Nanobody design against the quinol monooxygenase YgiN

The starting design was a 116-residue nanobody (VHH) that sat against a largely helical surface of its target, the quinol monooxygenase YgiN from Gammaproteobacteria. All structures and binding effects described here were computed rather than measured.

Target sequence: MIYLVATIKTKPGCRDKVLSELLRVQPTVKKEEGCLQYEPLVDEVKLVPRQADYREDVVTVVEQWASVAHLEAHFATAHMQEYGQVVEPWVADVSLQLLRENID

Starting nanobody sequence: EVQLVESGGGLVQAGGSLRLSCAASGSIANALQVGWYRQAPGKQRVVVASILGYDSIRYSNSVKGRFTISRDNAKNTVYLQMNSLKPEDTAVYYCWLLENIVKSYWGQGTQVTVSS

Folding the sequences together gives this model.
């Protein structure tokens, strides 16, 4: 079981374009073997104390995959390569946080 | 901007071996994924073998046990050792580097032809 939080910083004014492309590919990603969660998200307005500041040009993708091998296959799919080509002009940076349960 | 140049293709008899190399013009150490794809005549380009991150390796079912992917980060080079070659392995082989989820690079390809 592996979790991924992908933080996509977009160029100014481009967030909704990148989000739209992620939402377009999301149904196909959810059908991939081992995909348990694939959610393109944006920041929520401030609702609770200690909530981090709103990030206008960020899309966050919260993902869960059955294994690292499934995540590897996901990155190699034709639809993810097509997605990347379409959104690249609108993306300033991508950072990845890979997470697991801490099981001894 | 990264350029990828494949080499080591050619004509080989069934049961033979070839070693493909992919020289990158920049560092491959921080690539999210590197790999090899192939495209047979009239077919779609498909993944053959890949390395995710540092050492997570995957093979397509058609090549498991016969092909070995490796890399040398000091030389910025990715390899594909192809053993027990079959006529159905005939294809143009492409090197691929995924820098991040959105930015990737392809080589020009090297022809592999396996005769009966």
């Amino acid at each position: 079981m592996i979790y991924l939080v992908a933080t996509i910083k977009t160029k100014p004014g481009c967030r909704d374009k990148v989000l739209s492309e992620l939402l377009r590919v999301q149904p196909t990603v959810k059908k991939e073997e081992g995909c348990l969660q694939y959610e393109p998200l944006v920041d929520e307005v401030k609702l609770v104390p200690r909530q981090a500041d709103y990030r206008e040009d960020v899309v966050t993708v919260v993902e869960q995959w059955a294994s690292v091998a499934h995540l590897e296959a996901h990155f190699a799919t034709a639809h993810m390569q097509e997605y990347g080509q379409v959104v690249e002009p609108w993306v300033a940076d991508v950072s990845l946080q890979l997470l697991r349960e801490n099981i001894d | 901007e990264v350029q990828l140049v494949e080499s080591g293709g050619g004509l080989v008899q069934a049961g033979g071996s070839l070693r493909l190399s992919c020289a990158a013009s920049g560092s491959i150490a921080n690539a999210l994924q590197v790999g090899w794809y192939r495209q047979a005549p009239g077919k779609q380009r498909v993944v053959v073998a890949s390395i995710l991150g540092y050492d997570s390796i995957r093979y397509s079912n058609s090549v498991k046990g016969r092909f070995t992917i490796s890399r040398d980060n000091a030389k910025n080079t990715v390899y594909l050792q192809m053993n027990s070659l079959k006529p159905e392995d005939t294809a143009v082989y492409y090197c691929w580097l995924l820098e991040n989820i959105v930015k990737s690079y392809w080589g020009q390809g090297t022809q592999v032809t396996v005769s009966s």

Residues are numbered sequentially along each chain, not by an antibody scheme, and mutations always refer to the binder.

The binder's CDR2 loop gathered around target Glu72, forming hydrogen bonds to it through Ser50, Ser56 and the backbone of Leu52. Binder Arg58 lay against target Glu72 and Ala73, while Gln33 of CDR1 bonded to that glutamate's backbone. Nearby, binder Leu32, Leu52, Leu98 and Ile101 clustered around target Phe75.

Further along, binder Tyr37 hydrogen-bonded to target Gln81 and the backbone of target Ala76, and binder Trp96 rested on the same residues. In CDR3, Val102 met target Gly84, Val87 and Val91, and binder Lys103 formed a salt bridge with target Glu88. Each design was built from, and compared with, the best one so far, called the template.

1. What p.Ile51Ser with p.Leu52Arg produced was weaker predicted binding. Binder Ile51 had only grazed target Glu72, whereas Leu52 had lain against both that residue and target Phe75. The mutant could not be placed reliably, so its contacts were unknown. A charged arginine may have suited the aromatic neighbour poorly, but either mutation could have been responsible, and neither was kept.

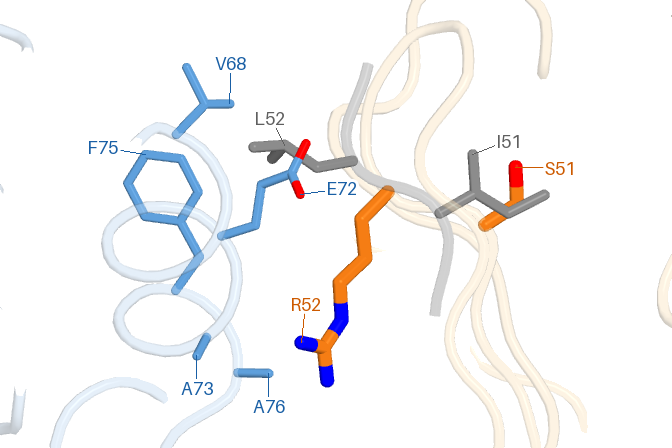
The p.Leu52Arg and p.Ile51Ser mutations, with old side chains in gray, new ones in orange, and target residues including Glu72 and Phe75 in blue. In every panel, a dashed line is a polar contact in that particular model; only those that persist from model to model count as bonds in the text.

2. Note that p.Ser50His with p.Trp96His was expected to weaken the complex. Binder Ser50 had hydrogen-bonded to target Glu72, and binder Trp96 had covered target Ala76 and Gln81. No dependable arrangement emerged for the mutant. Histidine is larger than serine and smaller than tryptophan, so it might have crowded one site while underfilling the other. The template stayed.

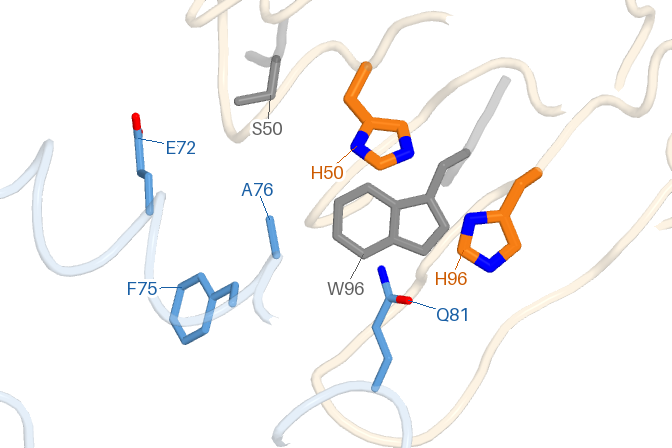
The p.Trp96His and p.Ser50His mutations beside target Glu72, Phe75, Ala76 and Gln81.

3. In a word, the prediction for p.Leu52Phe with p.Arg58Val was neutral. Binder Phe52 retained contact with target Glu72 and Phe75 and reached target Val68 and Leu71, but lacked leucine's backbone hydrogen bond. Binder Val58 touched target Ala69 and Glu72, leaving Ala73. Gains and losses may have cancelled, and the pair was not adopted.

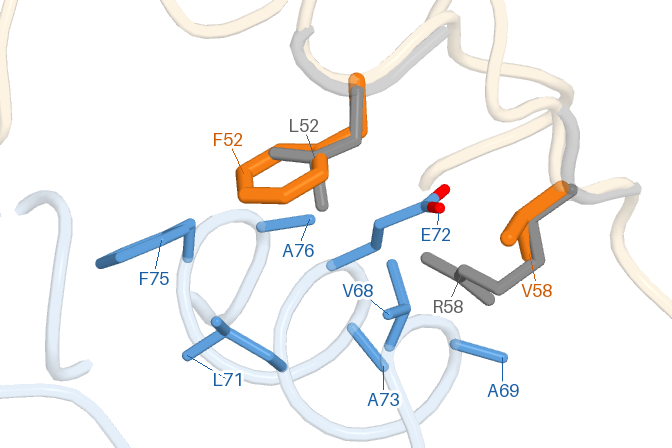
The p.Leu52Phe and p.Arg58Val mutations among target Val68, Ala69, Leu71, Glu72 and Phe75.

4. The combination of p.Arg58Tyr and p.Val102Asp produced much weaker computed binding. Binder Arg58 had leaned on target Glu72 and Ala73, and binder Val102 on target Gly84, Val87 and Val91. The new contacts were unresolved. Burying a carboxylate on a nonpolar patch near target Glu88 would plausibly be costly, although the bulky tyrosine could also have contributed. Both were dropped.

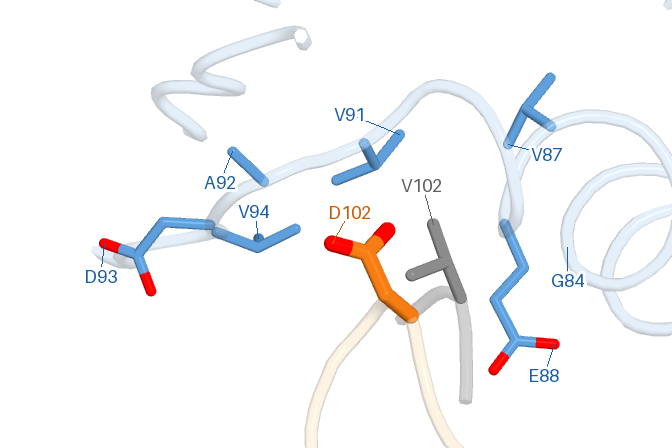
The p.Val102Asp mutation, overlaid on the template's pose, with target Gly84, Val87, Glu88 and Val91.

5. On its own, p.Asn30Asp was expected to leave the complex about as stable as before. Neither asparagine nor aspartate at this CDR1 position made lasting contact with the target, which probably explained why the added charge was tolerated. The starting design remained the template.

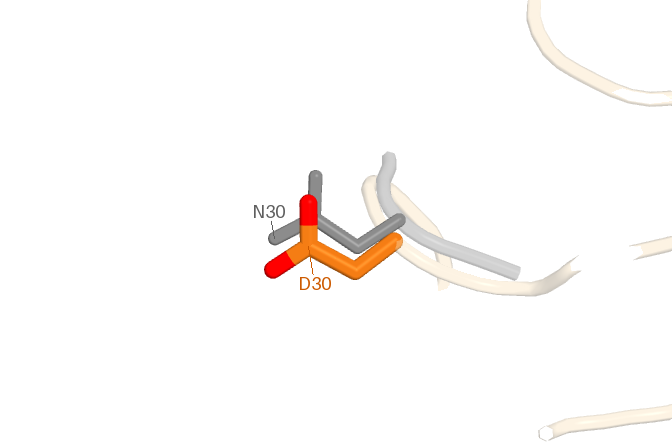
The p.Asn30Asp mutation, with no target residue near enough to be drawn.

6. Summed up briefly, the forecast for p.Leu52Asp with p.Arg58Thr was far worse. Both original side chains had rested on target Glu72, and the leucine also on target Phe75. The mutant's position was uncertain. Aspartate could have repelled the glutamate while giving up nonpolar contact, and threonine may have lacked arginine's reach. Neither went forward.

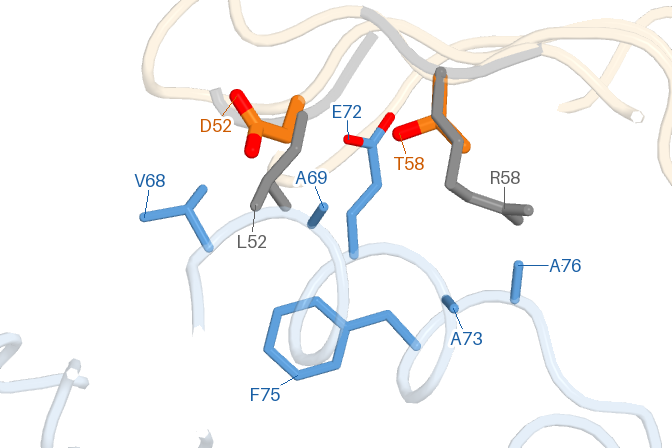
The p.Leu52Asp and p.Arg58Thr mutations, overlaid on the template's pose, near target Glu72, Ala73 and Phe75.

7. What p.Leu52Asn with p.Ser56Asp yielded was much weaker modelled binding. Binder Leu52 had supplied a nonpolar surface for target Phe75, and binder Ser56 a hydrogen bond to target Glu72. No trustworthy structure resulted, but a charged aspartate cannot donate a hydrogen bond as a hydroxyl can, and asparagine is a polar substitute for leucine. Either change might have hurt, and the template stood.

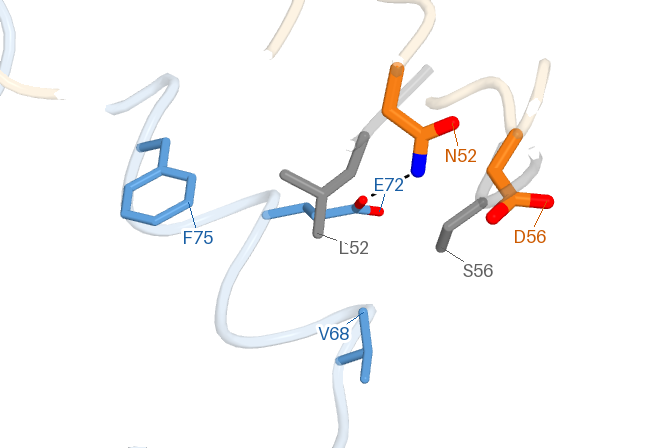
The p.Leu52Asn and p.Ser56Asp mutations with target Val68, Glu72 and Phe75.

8. Taken alone, p.Arg58Val was expected to weaken the complex, and it was not retained. Arginine had stretched along target Glu72 and Ala73; where valine sat could not be established. Its short, beta-branched side chain may have covered that surface poorly. The neutral outcome of design 3 therefore suggested that binder Phe52 had compensated for the valine there.

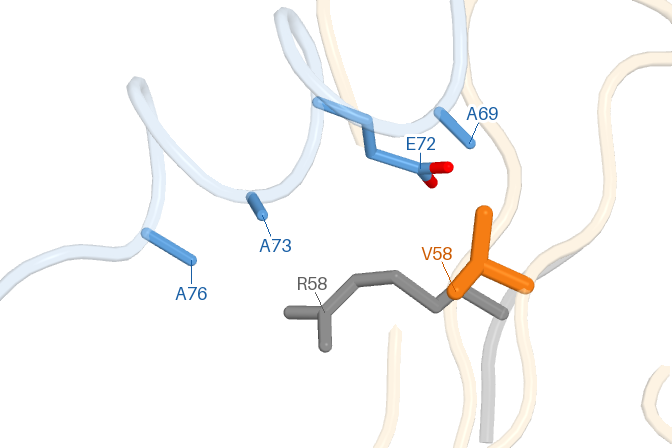
The p.Arg58Val mutation near target Ala69, Glu72, Ala73 and Ala76.

9. One word described the prediction for p.Ile57Arg with p.Trp96Leu: worse. Binder Ile57 had scarcely reached target Glu72, while binder Trp96 had lain over target Ala76 and Gln81. The mutant had no clear placement. As in design 2, losing the broad indole ring was a plausible cause, but an accompanying mutation again prevented firm attribution. The pair was discarded.

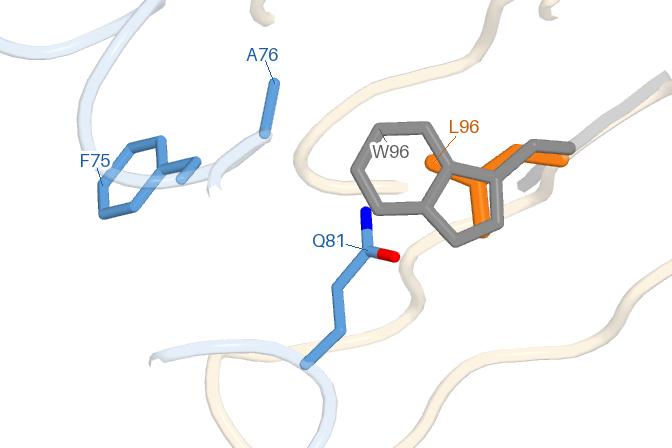
The p.Trp96Leu mutation beside target Phe75, Ala76 and Gln81.

10. The result of p.Gln33Asn was much weaker predicted binding, so glutamine stayed. It had hydrogen-bonded to the backbone of target Glu72. Asparagine carries the same amide on a chain shorter by one methylene, so insufficient reach was a reasonable inference, though no reliable model of the mutant complex was available to confirm it.

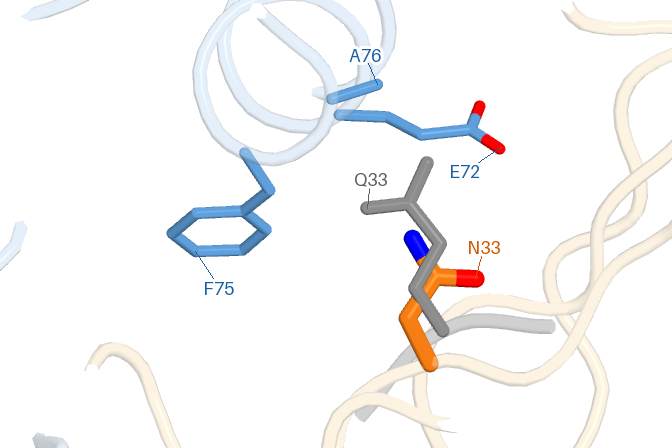
The p.Gln33Asn mutation with target Glu72, Phe75 and Ala76.

11. Note that p.Ile57Val with p.Leu98Tyr was expected to loosen the complex. Binder Ile57 had made only glancing contact with target Glu72, but binder Leu98 had pressed against target Phe75. The replacements could not be located with confidence. Tyrosine may have been too bulky for the leucine's space, although its effect was not isolated. The template was unchanged.

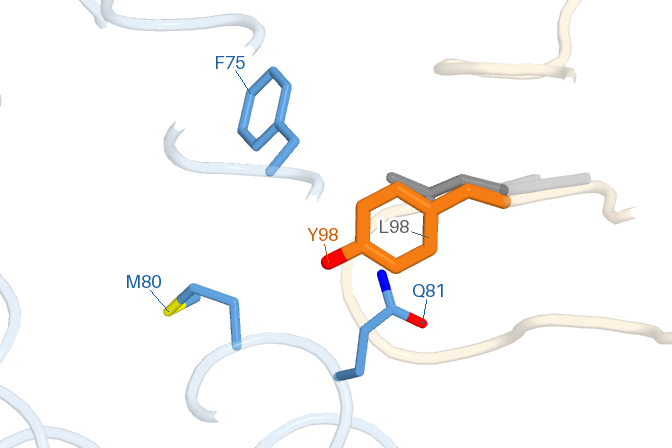
The p.Leu98Tyr mutation near target Phe75, Met80 and Gln81.

12. In short, the prediction for p.Asn30Asp with p.Arg58Leu was far better, and this design became the template. Binder Asp30 still had no persistent target contact, while binder Leu58 lay on target Glu72 and Ala73, as arginine had. Elsewhere, binder Val102 gained contact with target Tyr83, and binder Trp106 with target Gln81. Because p.Asn30Asp alone had been neutral, leucine was the likely source of the gain. It may have covered the helix with less flexibility and no charged group to desolvate.

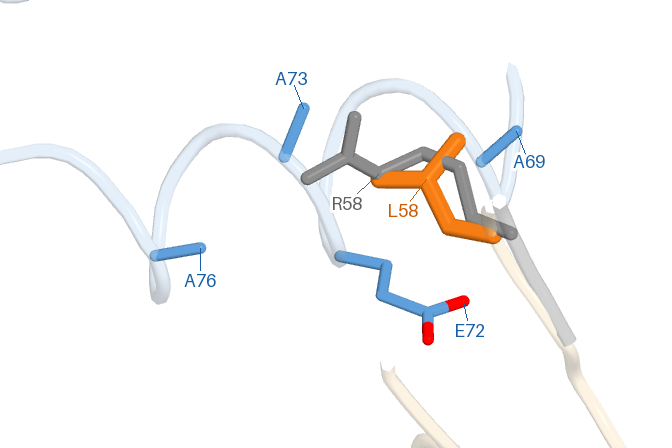
The p.Arg58Leu mutation beside target Ala69, Glu72, Ala73 and Ala76.

13. What p.Leu98Phe with p.Val102Lys produced was much weaker computed binding than the new template's. Binder Leu98 had touched target Phe75, and binder Val102 had nestled among target Tyr83, Gly84, Val87, Glu88 and Val91. The mutant's binding mode remained undetermined. A ring at position 98 echoed design 11, and a charge at 102 echoed design 4, so both were suspects and neither was kept.

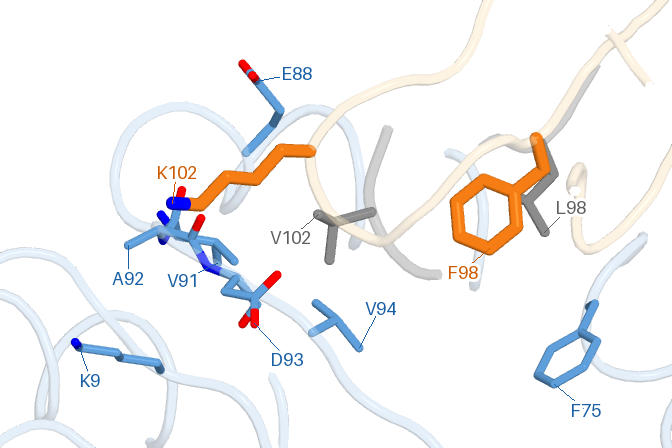
The p.Val102Lys and p.Leu98Phe mutations, overlaid on the template's pose, with target Phe75, Glu88, Val91 and Val94.

14. By itself, p.Leu58Val was expected to weaken the complex greatly. Leucine had spanned target Glu72 and Ala73, whereas the valine mutant again had no convincing placement. Both residues are nonpolar, so length and branching apparently mattered beyond hydrophobicity. Leucine was retained.

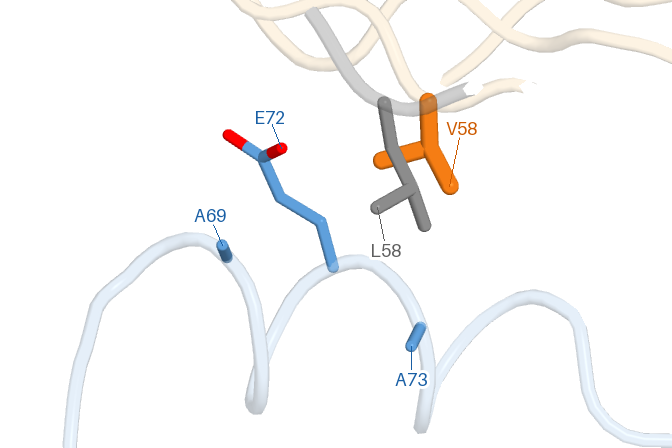
The p.Leu58Val mutation with target Ala69, Glu72 and Ala73.

15. The computed verdict on p.Leu58Phe was far worse. Phenylalanine still touched target Glu72 but no longer target Ala73, and binder Ser56 lost its hydrogen bond to the glutamate. The rigid ring may have disturbed the neighbouring polar network. With design 14, this suggested a site sensitive to shape, and the template kept leucine.

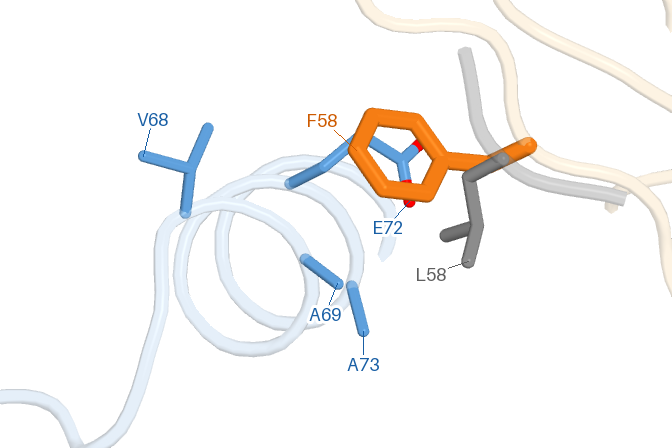
The p.Leu58Phe mutation near target Val68, Ala69, Glu72 and Ala73.

16. What p.Gln33Met produced was tighter predicted binding, and it joined p.Asn30Asp and p.Arg58Leu in the template. Glutamine's hydrogen bond to the backbone of target Glu72 gave way to methionine lying against target Glu72, Phe75 and Ala76. Read alongside design 10, this implied that reach mattered more than the amide. A long, flexible, nonpolar chain could apparently more than repay the lost bond.

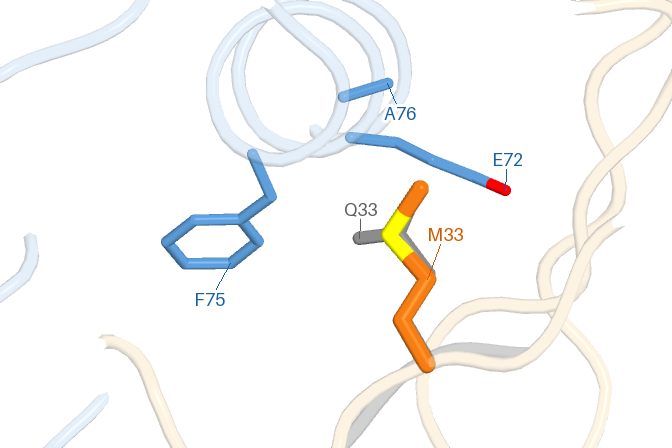
The p.Gln33Met mutation beside target Glu72, Phe75 and Ala76.

17. Note that p.Leu52Ala was expected to weaken the complex severely. Alanine still touched target Glu72, but the backbone hydrogen bond and the contact with target Phe75 disappeared. Binder Ser50 also lost its bond to the glutamate, and a new contact between binder Val102 and target Val94 did not make up the difference. A large nonpolar residue at 52 probably both covered the target's ring and helped seat CDR2. The mutation was dropped.

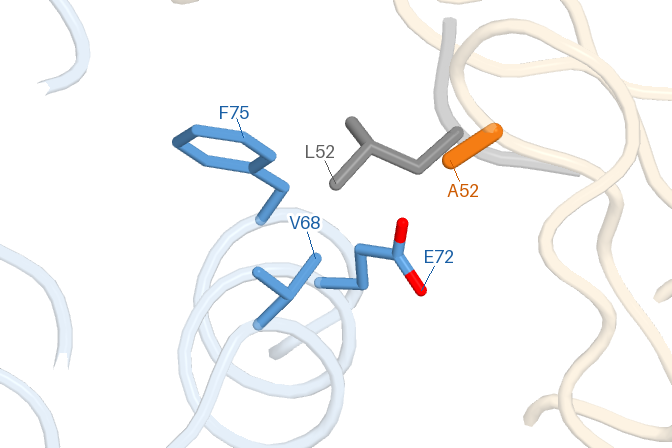
The p.Leu52Ala mutation with target Val68, Glu72 and Phe75.

18. In a word, p.Leu58Arg with p.Ile101Thr was predicted to be neutral, and the template stayed. Binder Arg58 preserved the contacts with target Glu72 and Ala73. Binder Thr101 held on to target Phe75 and Leu96 but not Val94, while binder Val102 exchanged target Tyr83 for Glu88. The contacts did not explain why restoring arginine carried no net cost, given design 12. Threonine may have compensated, or binder Met33 may have made leucine less important.

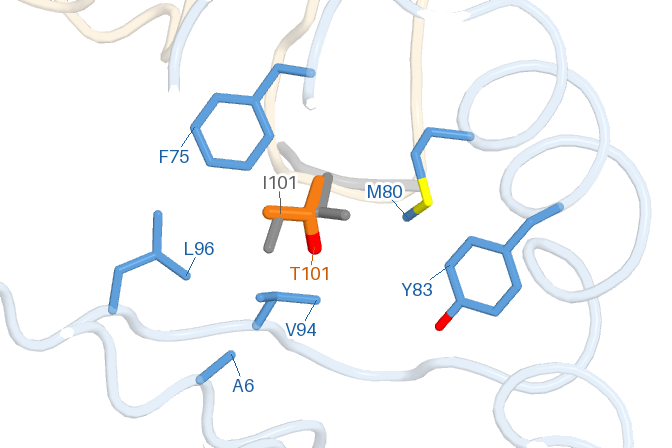
The p.Ile101Thr mutation among target Phe75, Tyr83, Val94 and Leu96.

The best design overall was design 16, carrying p.Asn30Asp, p.Gln33Met and p.Arg58Leu. It was predicted to bind far better than the starting nanobody, and its interface was modelled with confidence.

Final nanobody sequence: EVQLVESGGGLVQAGGSLRLSCAASGSIADALMVGWYRQAPGKQRVVVASILGYDSILYSNSVKGRFTISRDNAKNTVYLQMNSLKPEDTAVYYCWLLENIVKSYWGQGTQVTVSS

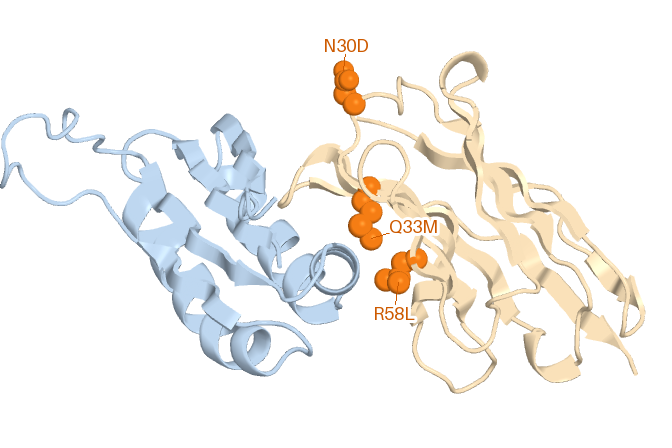
The whole final complex, with the target in pale blue, the binder in pale orange and the side chains that differ from the start as orange spheres.

Against YgiN, the predictions favored a binder that combined hydrogen bonds to target Glu72 with nonpolar cover around target Phe75. Binder Ser50, Ser56 and the Leu52 backbone supplied the bonds, while Leu32, Met33, Leu52, Leu98 and Ile101 supplied the cover. The clearest preferences in the binder were a long nonpolar chain at 33, a large hydrophobic residue at 52 and leucine at 58, although arginine there did about as well when accompanied by Met33 and Thr101. Binder Asp30 appeared to be a passenger.

The favored design also kept binder Tyr37 and Trp96 against target Ala76 and Gln81, binder Val102 on the patch around target Val87, and binder Lys103 paired with target Glu88. Binder Leu32, Tyr37 and Lys103 were never varied, so their roles rested on modelled contacts alone.

Single mutations argued against asparagine at binder position 33, alanine at 52, and valine or phenylalanine at 58. Less certainly, because the mutations came in pairs, the predictions disfavored polar or charged residues at 52, histidine at 50, aspartate at 56, smaller residues at 96, aromatic rings at 98 and either charge at 102.